Scientist: How does a binder grip a site made of greasy side chains and exposed strand backbone, bordered by charged loops? Our target is a JAB domain-containing protein from Clostridium, and we start from a 92-residue minibinder.

Target: MTYKYIKPFYVNFDKEILVAITLDSKNYVTSISIVSIGTINTLHTTPVEVFKTAIITNSISILLVHNHPSGDPTPSKTDIEETLRFVESGELLGIKLLDHIILGDNTFFSFKKNNII

Starting binder: QEEEEEQENIIVAIIEIIAIRIKILKEQQEEDGDRVITPRTLRRAMVRAIKRYNRENGVSFIAKEMEEDEDGNIILTTANGRPITIYFLAAQ

Modelled complex:
Amino acid sequence: MTYKYIKPFYVNFDKEILVAITLDSKNYVTSISIVSIGTINTLHTTPVEVFKTAIITNSISILLVHNHPSGDPTPSKTDIEETLRFVESGELLGIKLLDHIILGDNTFFSFKKNNII
Amino acid sequence: QEEEEEQENIIVAIIEIIAIRIKILKEQQEEDGDRVITPRTLRRAMVRAIKRYNRENGVSFIAKEMEEDEDGNIILTTANGRPITIYFLAAQ
């Protein structure tokens, strides 16, 4: 999946919100899940919470999106460690994590574009 | 290939709508003082944001119908007839 047309967006919100977008074998979006709300600067989310809607909808891949209230989309060490854990979980489940996008103030960070995943 | 680009456009639009609605809910929460962002409040904001986005940008890929299932999830039907379910898991 390419992000050539994704414009950076700033979400002026004092809490992190994690969203999972699930896709089927034809690469169509099947669901959008609001996975977590209210964890400032830290996502303490289990693989079950991230992947369960993909399982329910028989999806083969997911896209993760969350915001940094600071406006700086640079991933923290925890963001990186948790994302790599989700990559491993997805490989075990057969549900590929295509990318993790962090939204900042008119900018974004893509784990895929930065070769972290 | 044209279908892949269509799905990327849908994903971009959804990300934009979610970001806008989170901002609006934050502004609403600050005005209310006691109000907490709930899954129901977020769901309503997202539905309104999708309708506004489609109208303002001349797109119709998430515009045909919106339904609510038995669990309170929102089911959107794209212009091509495919369903997309919005789950509010953080409400648990």

Colleague: It lays its first helix across the nonpolar surface and pairs a strand with the target's backbone. All structures and binding changes here are computed, not measured.

Scientist: The best design so far is always our template. With binder mutations I15V/A19L/I86K/F88W, is binding tightened or loosened?

Colleague: Greatly loosened, by the prediction. I15 originally touches target V65 and F88 touches I34, while A19 and I86 only graze the target. The variant has no reliable pose, so the cause is unclear.

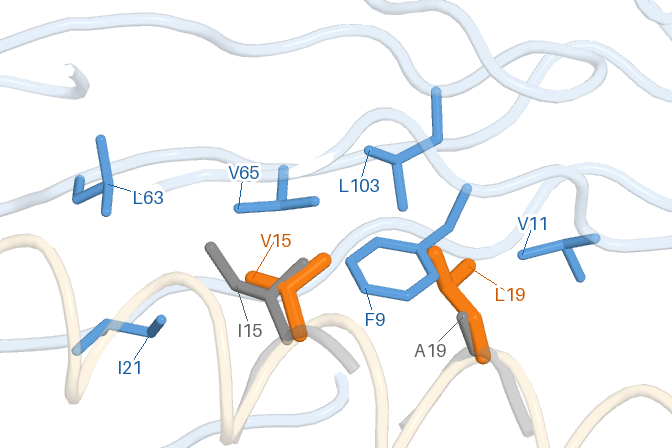
A19L and I15V overlaid on the earlier pose near target F9, V11 and V65, with old side chains gray, new ones orange and target residues blue. Only one of the repeated predictions is pictured each time, with dashes for its possible hydrogen bonds; the text follows the consensus of the predictions, so the two can differ.

Scientist: Where does K26E land relative to the template?

Colleague: Above it in predicted binding, so it becomes the template. This helix position trades contact with target N12 and F13 for a salt bridge to K15, which may outweigh the like charge of nearby D14.

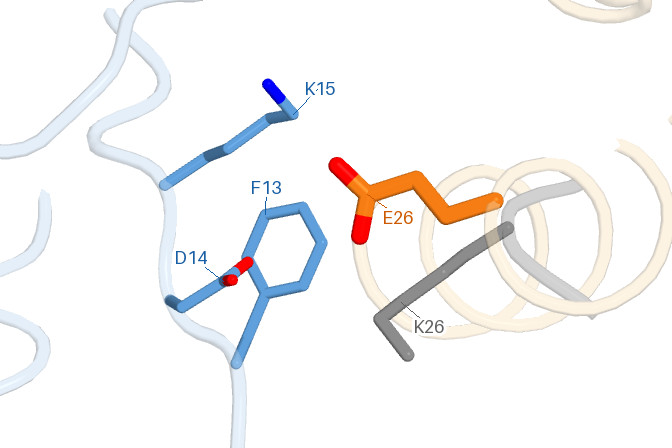
K26E near target F13, D14 and K15, with the old binder overlaid on the new pose.

Scientist: Characterise the effect of I15K/R82L/I84N.

Colleague: Strongly unfavourable in the model. In the template, I15 touches target F9 and V65, R82 hydrogen-bonds to Y28, and I84 rests against V29, S31 and I32. No dependable pose emerges, perhaps because polar groups replace greasy ones and leucine cannot make arginine's bond.

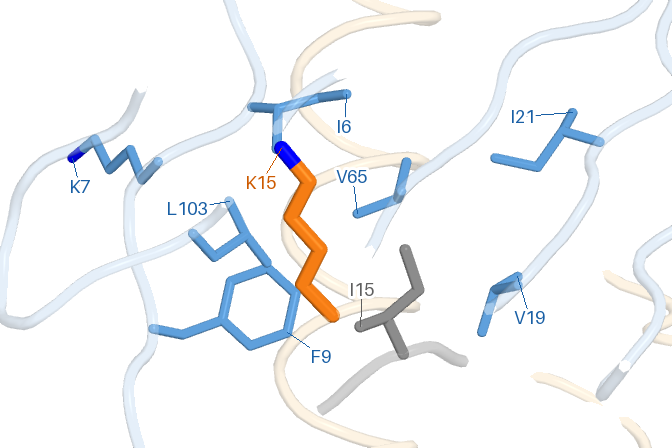
I15K overlaid on the earlier pose near target F9, V19 and V65.

Scientist: Is V12E/I14L/I18F/L89P likely to make the binder stickier?

Colleague: Yes, it is predicted to be stickier, and all four carry forward. The pose shifts, and position 18 leaves target I34 for a largely hydrophobic pocket of I17, V19, V65, H66 and L103. L14 meets target I21, E12 brushes Y3 through Y5, and P89 touches I34 without leucine's backbone bond. Filling the pocket plausibly helps, though no mutation is isolated.

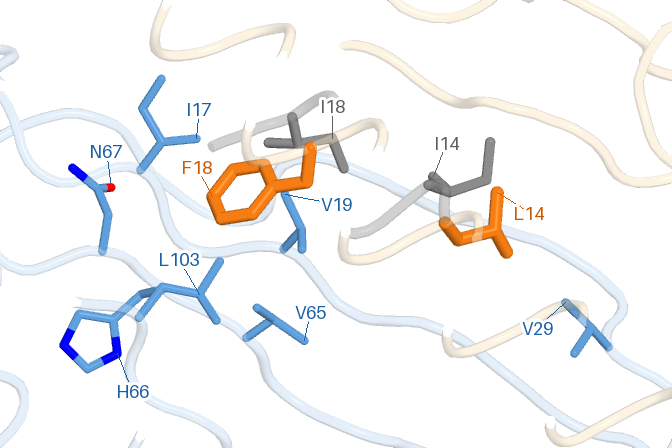
I18F and I14L near target V19, V29, V65 and L103, with the old binder overlaid on the new pose.

Scientist: Does E16Q/Y53F/F88M lose or gain affinity?

Colleague: It gains predicted affinity and becomes the template. E16 had no lasting contact, whereas Q16 lies against target I6 and K7 and bonds to K7's backbone, as an amide can. Binder E12 and N57 also gain hydrogen bonds. F53 and M88 make no lasting contact, but could contribute indirectly.

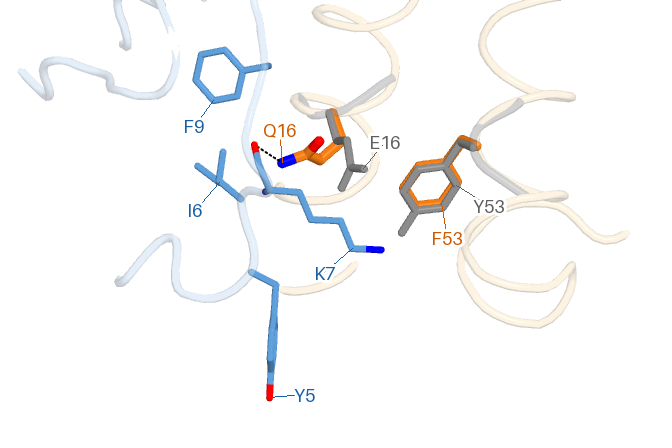
E16Q and Y53F, shown with target Y5, I6, K7 and F9.

Scientist: How does A19F/I84V/I86L look for binding?

Colleague: Very poor in the prediction. The strand mutations keep their partners. A19 touched only target F9, but F19 extends into the pocket binder F18 uses, and binder L14 loses target I21 and I32. Crowding is a possible cause.

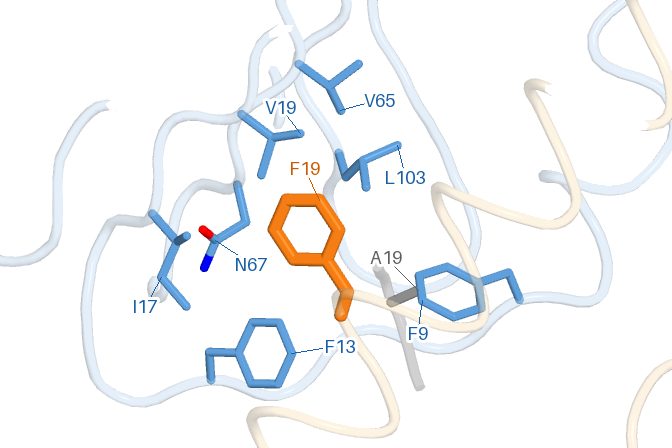
A19F near target F9, F13, V19 and V65.

Scientist: With L25F, is binding tightened or loosened?

Colleague: Much loosened, the model suggests. L25 rests against target F13, but phenylalanine finds no stable partner, and binder I37 loses F13 too. The rigid ring seems to fit this edge badly.

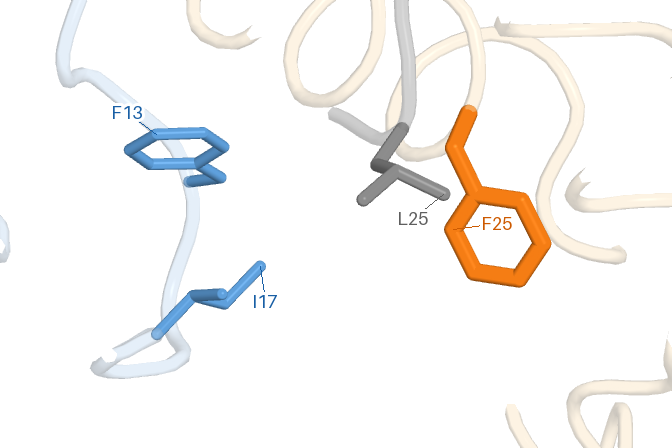
L25F near target F13 and I17.

Scientist: Where does E3F/L14M/A19F/E26R land?

Colleague: Below the template, as computed. F3 swaps a hydrogen bond to target Y28 for contacts including M1 and L23. M14 keeps target I32 but loses I21, F19 enters the pocket, and R26 keeps F13 without N12. Their effects can't be separated.

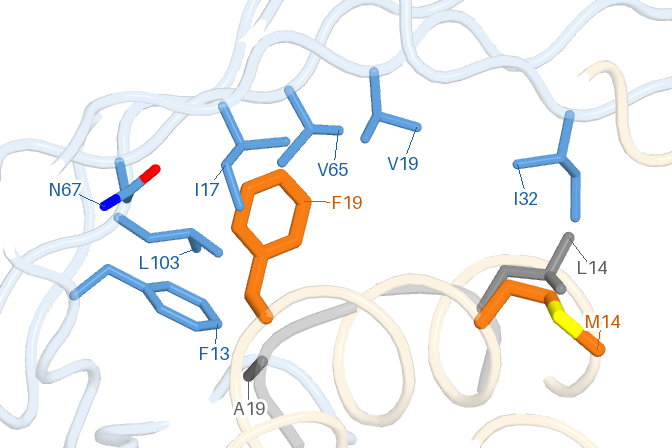
A19F and L14M near target V19, I32 and V65.

Scientist: Characterise the effect of E8I/F18L/E26K.

Colleague: Unfavourable: predicted binding suffers. I8 only skims target M1, and K26 keeps the same neighbours. L18 retains target V19 and V65 and adds I32, but loses I17, H66 and L103, so it may underfill the pocket.

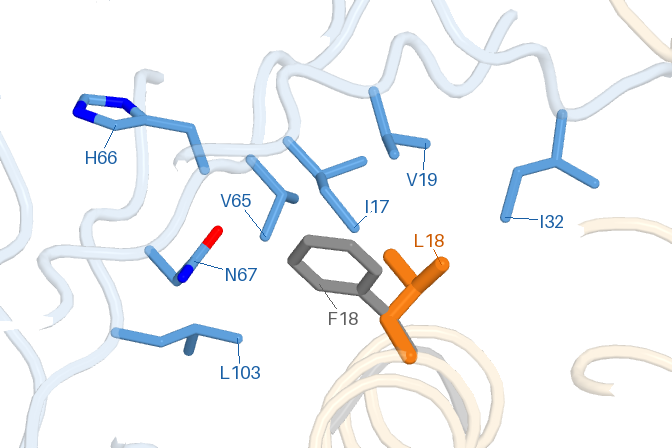
F18L near target I17, V19, V65 and L103.

Scientist: Is F18K/R82K/I84L likely to be stickier?

Colleague: No, it is expected to be far less sticky. It replaces the pocket's ring, the arginine now paired with target D24, and the isoleucine against V29 and S31. No convincing pose remains. Burying lysine could be costly, though that is inference.

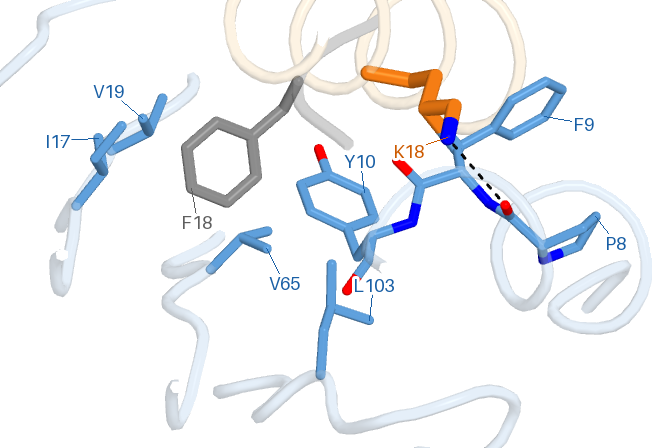
F18K near target I17, V19, V65 and L103.

Scientist: Does L14A lose or gain affinity?

Colleague: It loses a great deal of predicted affinity. Leucine spans target I21 and I32, while alanine reaches only I21, probably leaving a gap. Binder E3 also loses its bond to target Y28.

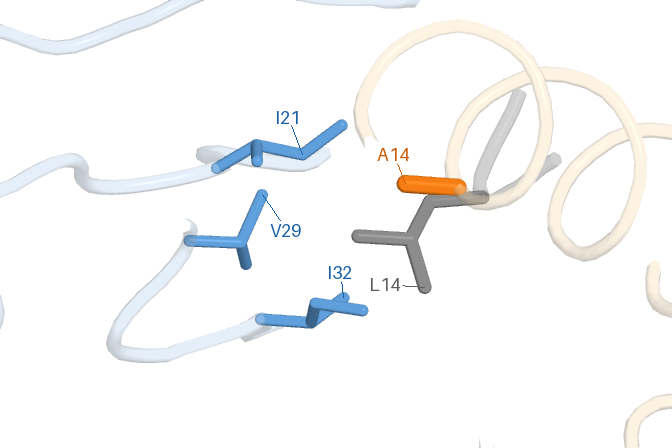
L14A near target I21, V29 and I32.

Scientist: How does I22F look?

Colleague: Very poor, with modelled binding falling sharply. I22 sits against target V11, F13 and N67. The ring keeps only F13 and takes up I17, which binder F18 loses, suggesting that the rings compete.

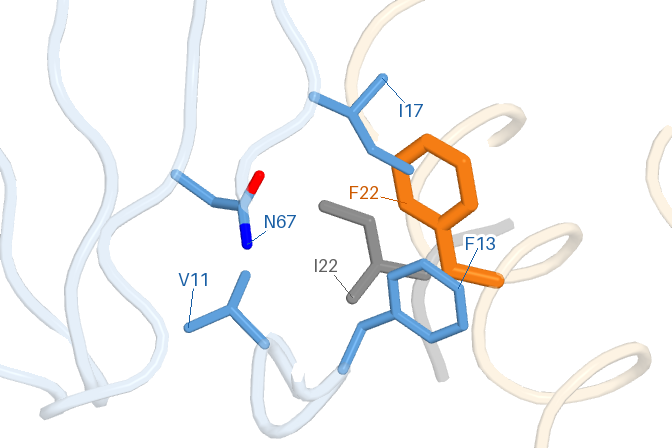
I22F near target V11, F13, I17 and N67.

Scientist: With A19F alone, is binding tightened or loosened?

Colleague: Loosened, according to the model. Position 19 leaves target F9 for the pocket, the pose shifts, and binder F18 turns toward target I32 and I34. Binder L14 loses target I21 and Q16 loses its backbone bond. The ring apparently disrupts more than it adds.

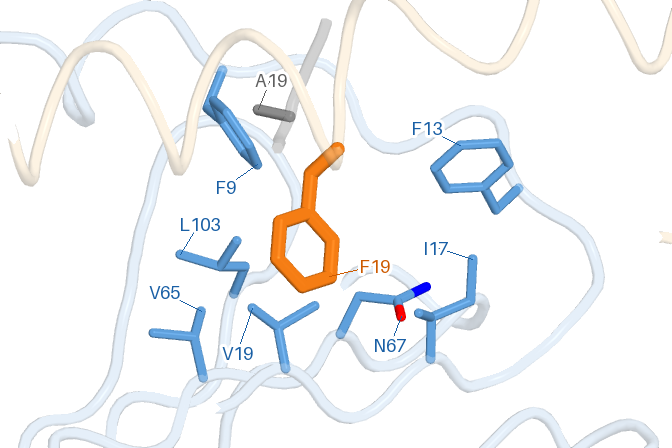
A19F near target F9, I17, V19 and L103.

Scientist: Where does F18G/A19F/Y87T land?

Colleague: Far below the template in predicted binding. G18 abandons the pocket, F19 covers only part of it, and the pose shifts. T87 keeps the backbone bond to target I32 and bonds to S33, but loses tyrosine's contacts with T53 and T57. Either lost ring could matter.

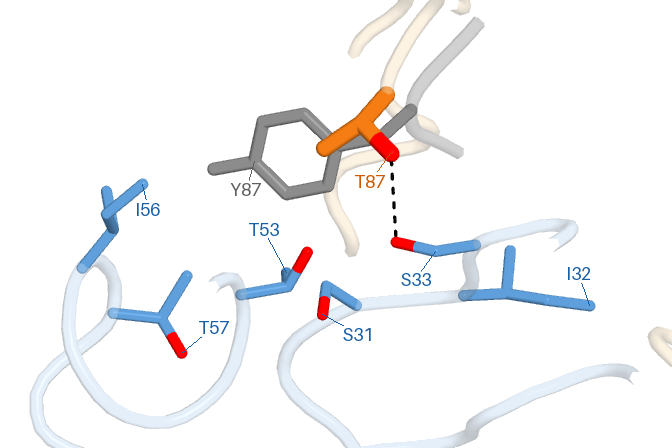
Y87T near target I32, S33, T53 and T57.

Scientist: Characterise the effect of E26R.

Colleague: Neutral: computed binding is about unchanged, and E26 stays. Both side chains touch target N12 and F13, with arginine adding a bond to N12's backbone. The K15 salt bridge is already absent from this template, which may be why charge matters little.

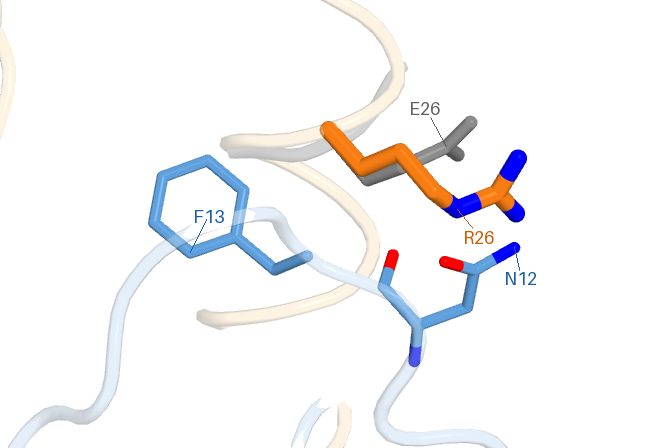
E26R near target N12 and F13.

Scientist: Is I15Y likely to make the binder stickier?

Colleague: No, the prediction is much less sticky. I15 touches target Y3, V65 and L103. Tyrosine pushes into the pocket and hydrogen-bonds to I17 and N67, but the pose shifts and binder E3 loses its bond to target Y28. It probably displaces binder F18, which moves toward target I32 and I34.

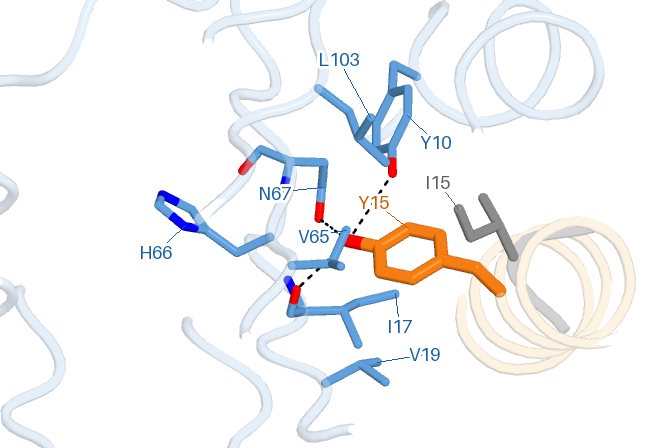
I15Y near target I17, V65 and N67, with the old binder overlaid on the new pose.

Scientist: Which design is best overall?

Colleague: The template from round five, carrying V12E/I14L/E16Q/I18F/K26E/Y53F/F88M/L89P. It is predicted to bind far better than the start, with a confidently modelled interface.

Final binder: QEEEEEQENIIEALIQIFAIRIKILEEQQEEDGDRVITPRTLRRAMVRAIKRFNRENGVSFIAKEMEEDEDGNIILTTANGRPITIYMPAAQ

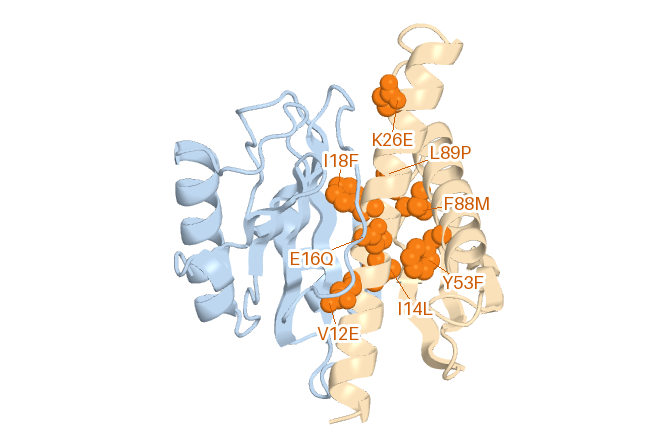
The final complex, with the target pale blue, the binder pale orange and side chains that differ from the start as orange spheres.

Scientist: So what does this target want from a binder?

Colleague: The predictions favour one aromatic ring, binder F18, in the pocket around target V19, V65 and L103. Around it they favour aliphatic binder residues: L14 across target I21 and I32, I15 against V65, a small A19 beside F9, and I22 and L25 against F13.

At the rim, the best design uses polar E12 and Q16 to bond to the target's N-terminal backbone, E3 to bond to Y28 and R82 to pair with D24. Position 26 accepts glutamate or arginine. Binder T85 and Y87 pair with the target's strand, flanked by nonpolar I84 and I86, though these are never varied alone.

The predictions discourage extra rings at binder positions 15, 19, 22 and 25, shrinking L14 to alanine and, less certainly, shrinking F18 or putting lysine in the greasy core. New contacts seem to help little when they push a well-fitted neighbour out of place.